# Recognizing a Helical Face of Pal

A protein helix offers a partner little to grip: small nonpolar patches lie among charged and polar side chains, and a binder must cover the former while accommodating the latter. Here the helix belongs to Pal, the bacterial peptidoglycan-associated lipoprotein, and the partner is a 66-residue minibinder. All structures and outcomes below are a prediction model's assessment, not laboratory measurements.

Target sequence: MAVERAEAEATVFENEDIYFEFDSIRLTPEAQELLTQKAKWLGENPNATVTIEGHCDSRGTNEYNLALGEGRAQSAKAFLVDLGVKMSRLTTISYGEERPLDPEQTEDAWAKNRRGHFVIEE

Starting binder: SFVLDFRIPKDSPPLFRTDDGFTILLFEISDDTADAVLYDKDGKKYEAEDVVAEDGDWVGTVTFDD

Predicted complex (target, then binder):
């Protein structure tokens, strides 16, 4: 029971992405609330390390979106560090526009693609 | 490899493109220091070193591969 609950919580942690506005690295209030919950999980799981992936929609150049995705990942990292998560537990990577959740060229798809994704690296 | 010194105004936005084709991201920004990464037009990432405030600018260095 405790192992199954812990695995379910880890799955939720990885499946709950944060989202960004167009051309922005700022954390929305919704993203901040979710990161606060993730910081709590990280406190309860002190041996876990996490890769924070920055992602973008397809508008702009590839190299600009690599930088934008990195900025998104770094914003999330800084927020978690401010909440007491050790910097050594957090790694950033940017995929730019190369890993869309939805490759359509619509506002709904673009909103899904402007995200930070979290991978537990045990 | 070779080293390039750069100087950019401290009031620059945290993400911007230079006239010579780099995209610069500033993060972990304080009054006196920042971290910076640069991306060239091919998307290659370069991490800047020793980025500090000087006379209203960020000043730092980047090492490039040949």
């Amino acid at each position: 029971m405790a192992v199954e609950r812990a695995e379910a919580e880890a799955t939720v942690f990885e499946n709950e992405d944060i989202y960004f506005e167009f051309d922005s690295i700022r954390l929305t209030p919704e993203a901040q609330e979710l990161l606060t919950q993730k910081a709590k999980w990280l406190g309860e799981n002190p041996n876990a390390t996490v890769t924070i992936e920055g992602h973008c929609d397809s508008r702009g150049t590839n190299e600009y979106n690599l930088a934008l995705g990195e900025g998104r990942a770094q914003s999330a990292k800084a927020f978690l560090v401010d909440l007491g998560v050790k910097m050594s537990r957090l790694t950033t990577i940017s995929y730019g526009e190369e890993r869309p959740l939805d490759p359509e060229q619509t506002e709904d798809a673009w909103a899904k693609n402007r995200r930070g994704h979290f991978v537990i690296e045990e | 490899s070779f080293v390039l010194d750069f100087r950019i105004p401290k009031d620059s936005p945290p993400l911007f493109r230079t006239d010579d084709g780099f995209t610069i991201l500033l993060f972990e920004i304080s009054d006196d220091t920042a971290d910076a990464v640069l991306y060239d037009k091919d998307g290659k990432k370069y991490e800047a070193e020793d980025v500090v405030a000087e006379d209203g600018d960020w000043v730092g260095t980047v090492t490039f591969d040949d």

The binder lays a β-sheet across Pal's helix from Glu63 to Gln74 and reaches the loop residues Ile25 and Thr61. Each candidate carries replacements in the binder and is compared with the template, the best design so far.

## The sheet and its flanking loops

The first candidate combines P14D, T23V and F27H. The binder's Pro14 rests on Pal's Ile25, Thr23 on Pal's Tyr64 and Ala67, and Phe27 on Pal's Gln74. The combination is computed to be strongly unfavorable. No reliable binding arrangement emerges, and the responsible replacement cannot be singled out.

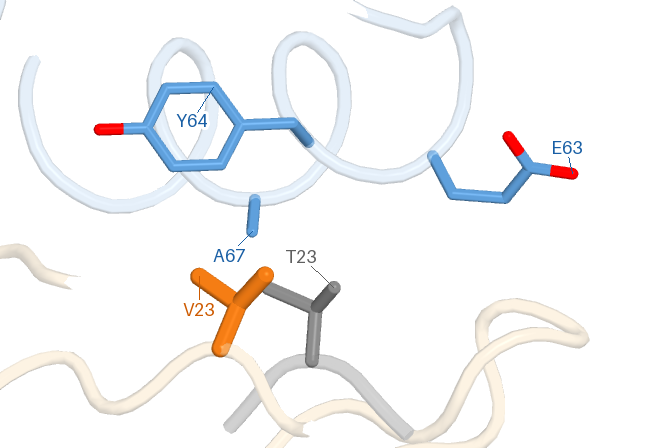
T23V beside Pal's Glu63, Tyr64 and Ala67, with the old side chain gray, the new one orange and target residues blue. Only one of the repeated predictions is pictured each time, with dashes for its possible hydrogen bonds; the text counts only contacts that most of the models share.

Next come L15Q and E28M. The binder's Leu15 lies against Pal's Tyr64, Ala67 and Leu68, while Glu28 grazes Pal's Ala78 and Met87. This pair is computed to be highly unfavorable. The binding position becomes uncertain, plausibly because a polar amide suits that nonpolar patch poorly.

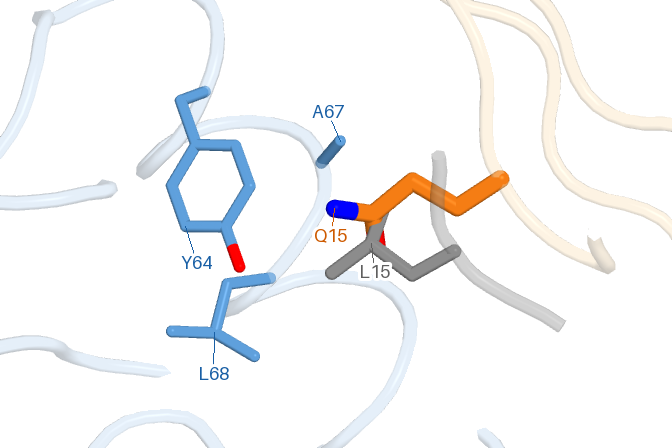
L15Q with Pal's Tyr64, Ala67 and Leu68.

T23V and F27H return with E28D, altering the residues over Pal's Tyr64 and Ala67, its Gln74, and its Ala78 and Met87, respectively. The set is computed to be favorable and becomes the template. Val23 and His27 keep their predecessors' partners, and Asp28 brushes Pal's Gln74 and Ala78. Valine offers a methyl in place of a hydroxyl, and histidine a polar ring beside an amide; either may help. The contrast with the first candidate casts suspicion on P14D, although position 28 also differs.

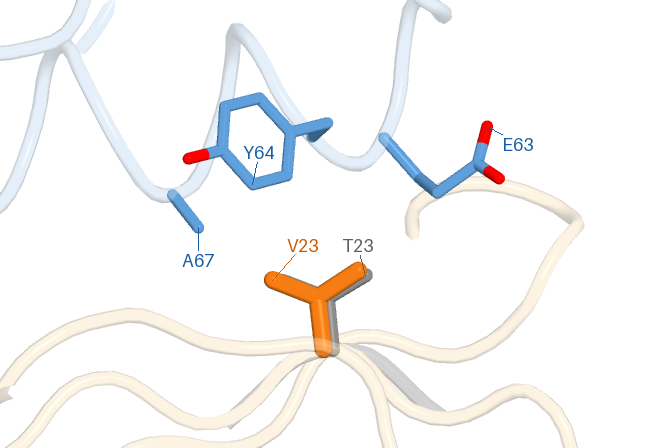
T23V with Pal's Glu63, Tyr64 and Ala67.

## Along the helix

In the new template, Arg17 forms a salt bridge with Pal's Glu63 and a hydrogen bond with Pal's Thr61, while Leu25 covers Pal's Glu70 and Gly71. Introducing R17M and L25D is computed to be very unfavorable. No dependable complex is predicted. Methionine cannot supply arginine's charge, and aspartate would face a like-charged glutamate.

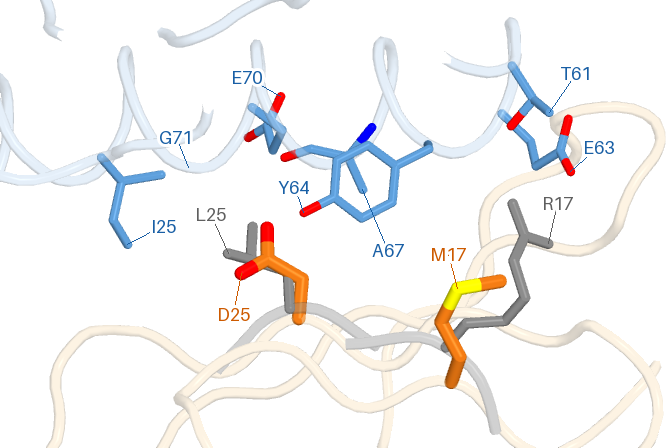
R17M and L25D laid onto the template's pose, near Pal's Thr61, Glu63, Glu70 and Gly71.

L15F and L25F put aromatic rings in place of the leucines on Pal's Tyr64, Ala67 and Leu68 and on its Glu70 and Gly71. The exchange is computed to be sharply unfavorable, leaving the docking unresolved. Both positions remain hydrophobic, so size or shape is the likelier difficulty.

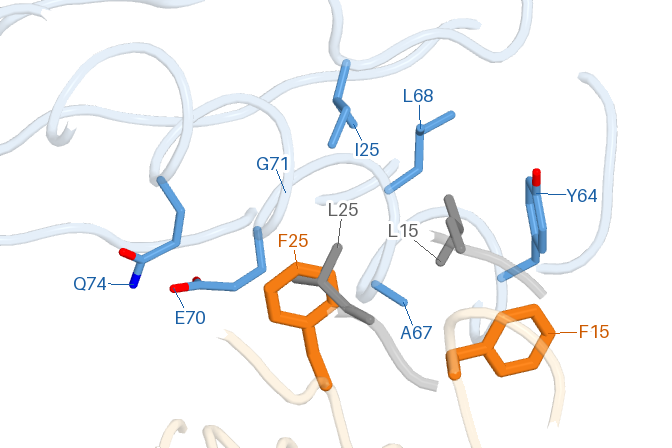
L15F and L25F with Pal's Tyr64, Ala67, Leu68, Glu70 and Gly71.

Another candidate pairs L25F, over Pal's Glu70 and Gly71, with Y39M, where the tyrosine leans on Pal's Leu66 and Ala67. It is computed to be markedly unfavorable and has no trustworthy pose. Phenylalanine may crowd the helix, and flexible methionine may be a poor substitute for a flat ring.

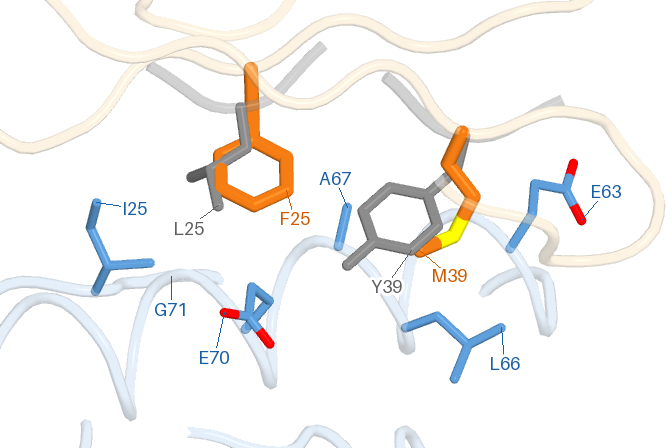
L25F and Y39M laid onto the template's pose, near Pal's Leu66, Ala67, Glu70 and Gly71.

L15V, V23N and D40A alter both residues that meet Pal's Tyr64 and Ala67, along with an aspartate skimming Pal's Glu63. Together they are computed to be strongly unfavorable. The model cannot place the binder with confidence; a shorter side chain at 15 and a polar one at 23 probably cover the patch less well.

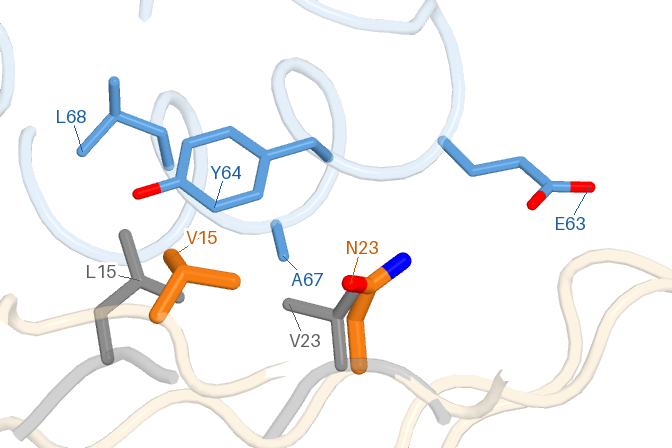
L15V and V23N with Pal's Glu63, Tyr64, Ala67 and Leu68.

## The margins and the Tyr64 patch

D35T and D40S remove two carboxylates from the binder's fourth strand. Asp35 has no stable partner on Pal, and Asp40 only approaches Pal's Glu63. The pair is computed to be favorable and joins the template. Thr35 and Ser40 touch as little as before, so contacts do not explain the gain. Less repulsion from Pal's glutamates, or threonine's preference for strands, may contribute.

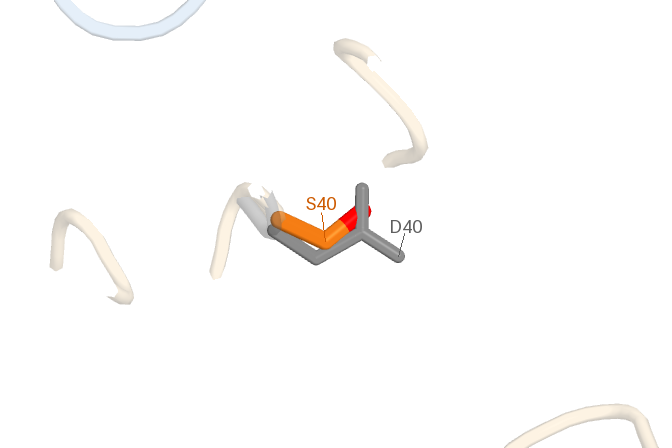
D40S, with no target residue close enough to be drawn.

P14D, at the proline on Pal's Ile25, is now joined by V37T, at a valine with no lasting target contact. The result is computed to be highly unfavorable. Asp14 only grazes Pal's Ile25, and Thr37 gains no partner. Losing proline's rigid, nonpolar ring may matter, but so may the second replacement.

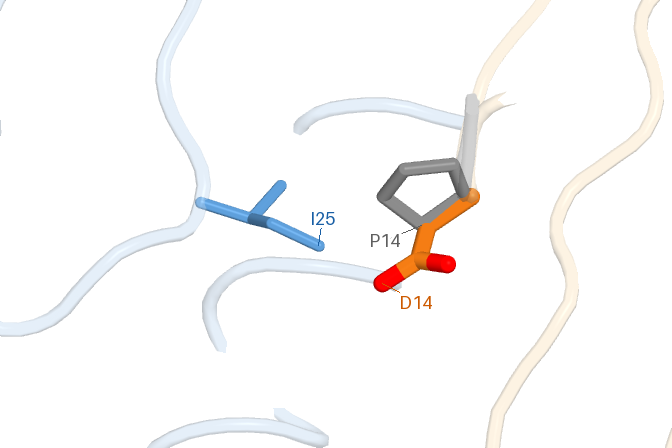
P14D with Pal's Ile25.

L15E and K41Q replace the leucine on Pal's Tyr64, Ala67 and Leu68 and a lysine at the fringe of Pal's Glu63. They are computed to be very unfavorable, and no credible arrangement remains. Burying a carboxylate against nonpolar groups would be costly.

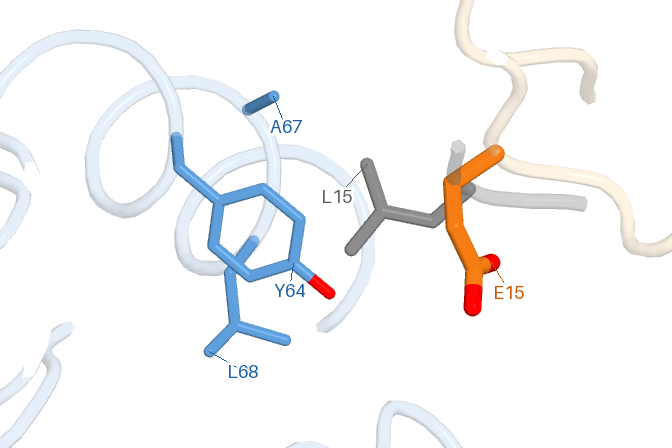
L15E laid onto the template's pose, near Pal's Tyr64, Ala67 and Leu68.

V37T and V52T exchange two strand valines, neither in regular contact with Pal. The change is computed to be strongly unfavorable. The threonines make no steady contacts either, leaving the loss unexplained at the interface; the binder's own packing may suffer. V37T could therefore have contributed to the earlier loss alongside P14D.

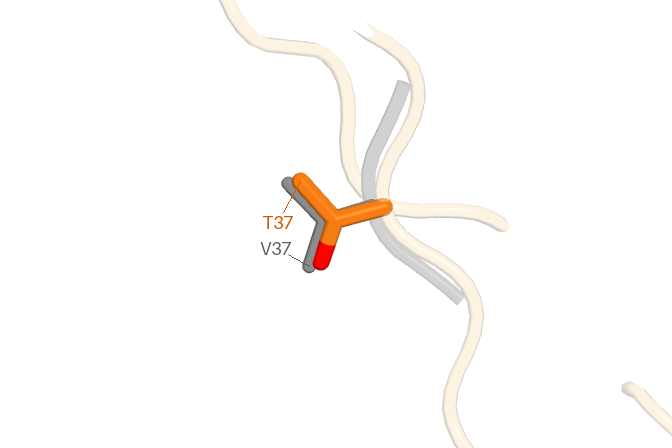
V37T, with no target residue close enough to be drawn.

The next candidate carries S12G, L15Y and H27Y. Ser12 has no consistent partner, Leu15 occupies Pal's Tyr64 patch, and His27 packs against Pal's Gln74, hydrogen-bonding to it in this template. The trio is computed to be severely unfavorable. Its placement is uncertain, perhaps because tyrosine is too bulky at either position or glycine loosens the loop.

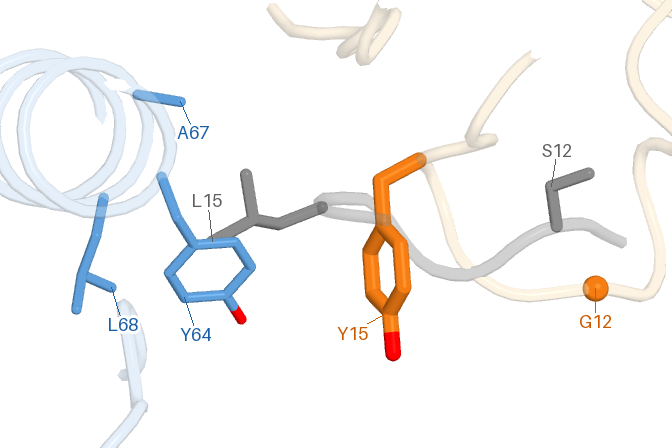
L15Y and S12G laid onto the template's pose, near Pal's Tyr64, Ala67 and Leu68.

With L15A and L25N, the leucines over Pal's Tyr64 patch and its Glu70 and Gly71 change again. This is computed to be markedly unfavorable, with no settled binding mode. Alanine would leave a gap, and asparagine would offer less nonpolar surface to the helix.

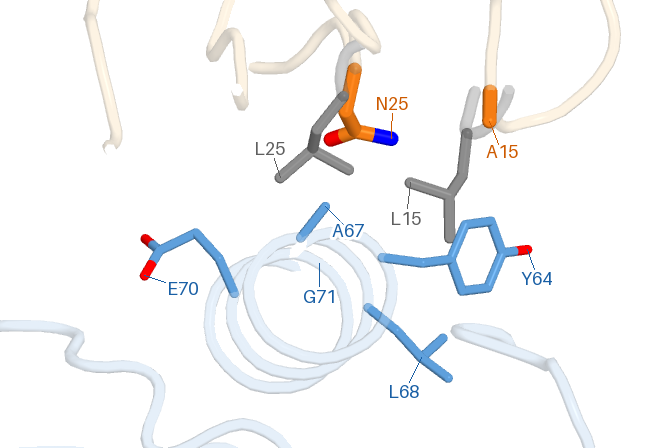
L15A and L25N laid onto the template's pose, near Pal's Tyr64, Ala67, Leu68, Glu70 and Gly71.

## The Ile25 loop and the adjacent helix

P14D, at the contact with Pal's Ile25, is paired with A48N, in a loop position lacking steady target contacts. The candidate is computed to be highly unfavorable and cannot be docked reliably. Loss of the proline is again a plausible cause, though it is not isolated.

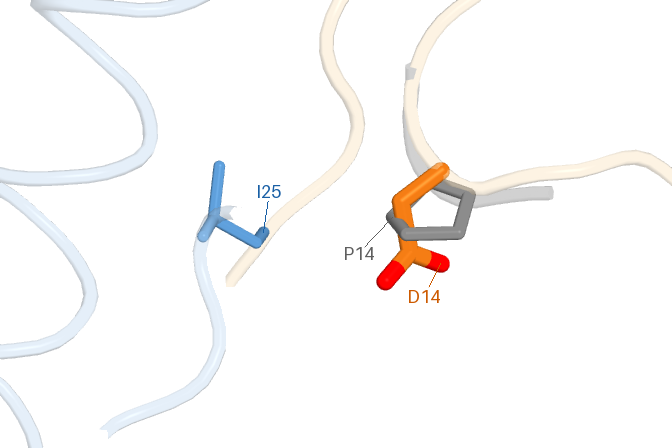
P14D with Pal's Ile25.

The same P14D, opposite Pal's Ile25, then accompanies E47T, at a glutamate with no persistent partner. This pairing is computed to be unfavorable, though less severely. Asp14 packs against Pal's Ile25 and forms a salt bridge with Pal's Arg26, while Thr47 stays unengaged. The binder's Val23 also reaches Pal's Glu63, and Lys45 regains a salt bridge with Pal's Glu70 seen in the starting design. These additions do not explain the decline; they may fail to repay the loss of proline's rigidity.

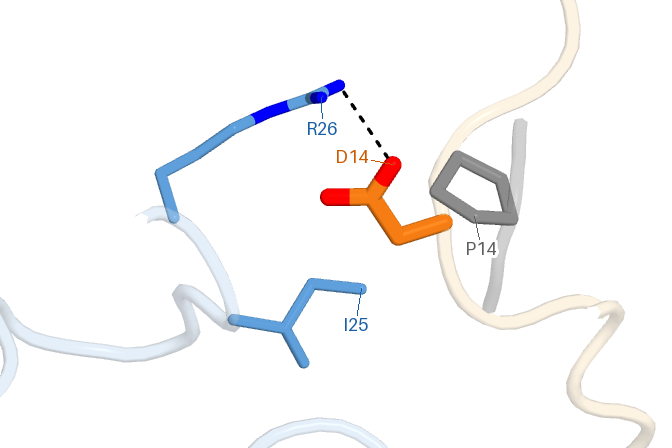
P14D with Pal's Ile25 and Arg26.

P14R and L25V replace the proline on Pal's Ile25 and the leucine on Pal's Glu70 and Gly71. Their effect is computed to be strongly unfavorable, and the pose is undetermined. Arginine might be repelled by Pal's Arg26, while valine may be too short to reach the helix.

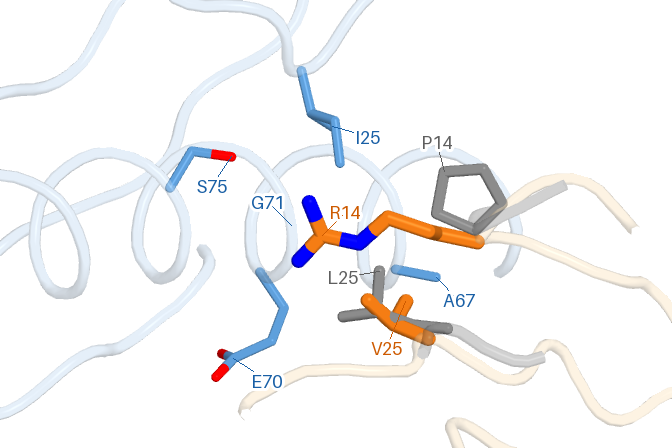
P14R and L25V with Pal's Ile25, Ala67, Glu70 and Gly71.

L15R, R17N and K41E alter the leucine on Pal's Tyr64 patch, the arginine bonded to Pal's Thr61 and Glu63, and the lysine near that glutamate. The combination is computed to be very unfavorable. No convincing complex results, probably because charge enters a nonpolar patch while attraction to Pal's Glu63 is lost.

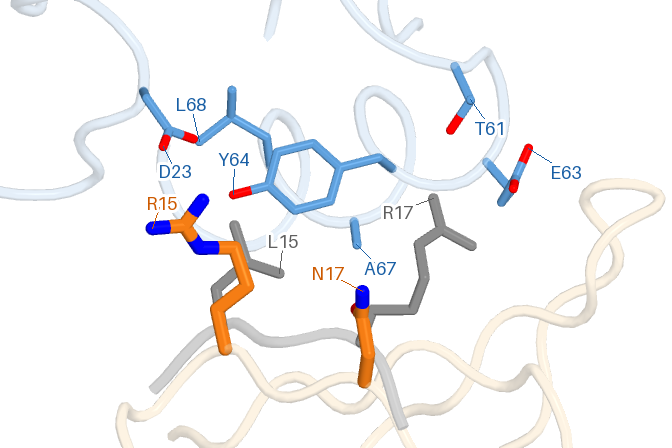
L15R and R17N laid onto the template's pose, near Pal's Thr61, Glu63, Tyr64, Ala67 and Leu68.

## What the surface asks of a binder

The best design carries T23V, F27H, E28D, D35T and D40S. It is computed to be far more favorable than the start, with a confidently predicted interface.

Final binder: SFVLDFRIPKDSPPLFRTDDGFVILLHDISDDTATAVLYSKDGKKYEAEDVVAEDGDWVGTVTFDD

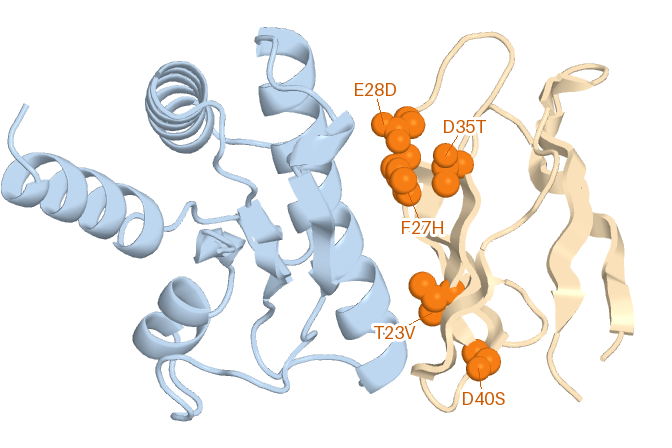
The final complex, with Pal pale blue, the binder pale orange and side chains that differ from the start as orange spheres.

Because replacements always come in groups, individual preferences remain inferences. The predictions favor a closely fitted nonpolar center: the binder's Leu15 and Val23 over Pal's Tyr64 and Ala67, Leu25 over Pal's Glu70 and Gly71, and Tyr39 against Pal's Leu66 and Ala67. Around it, they favor rigid Pro14 on Pal's Ile25, positive Arg17 at Pal's Thr61 and Glu63, polar His27 at Pal's Gln74, and neutral residues at binder positions 35 and 40.

They disfavor larger, smaller, polar or charged substitutes for either leucine, loss of Pro14 or Arg17, and threonine in place of the binder's Val37, even though that valine makes no steady contact with Pal.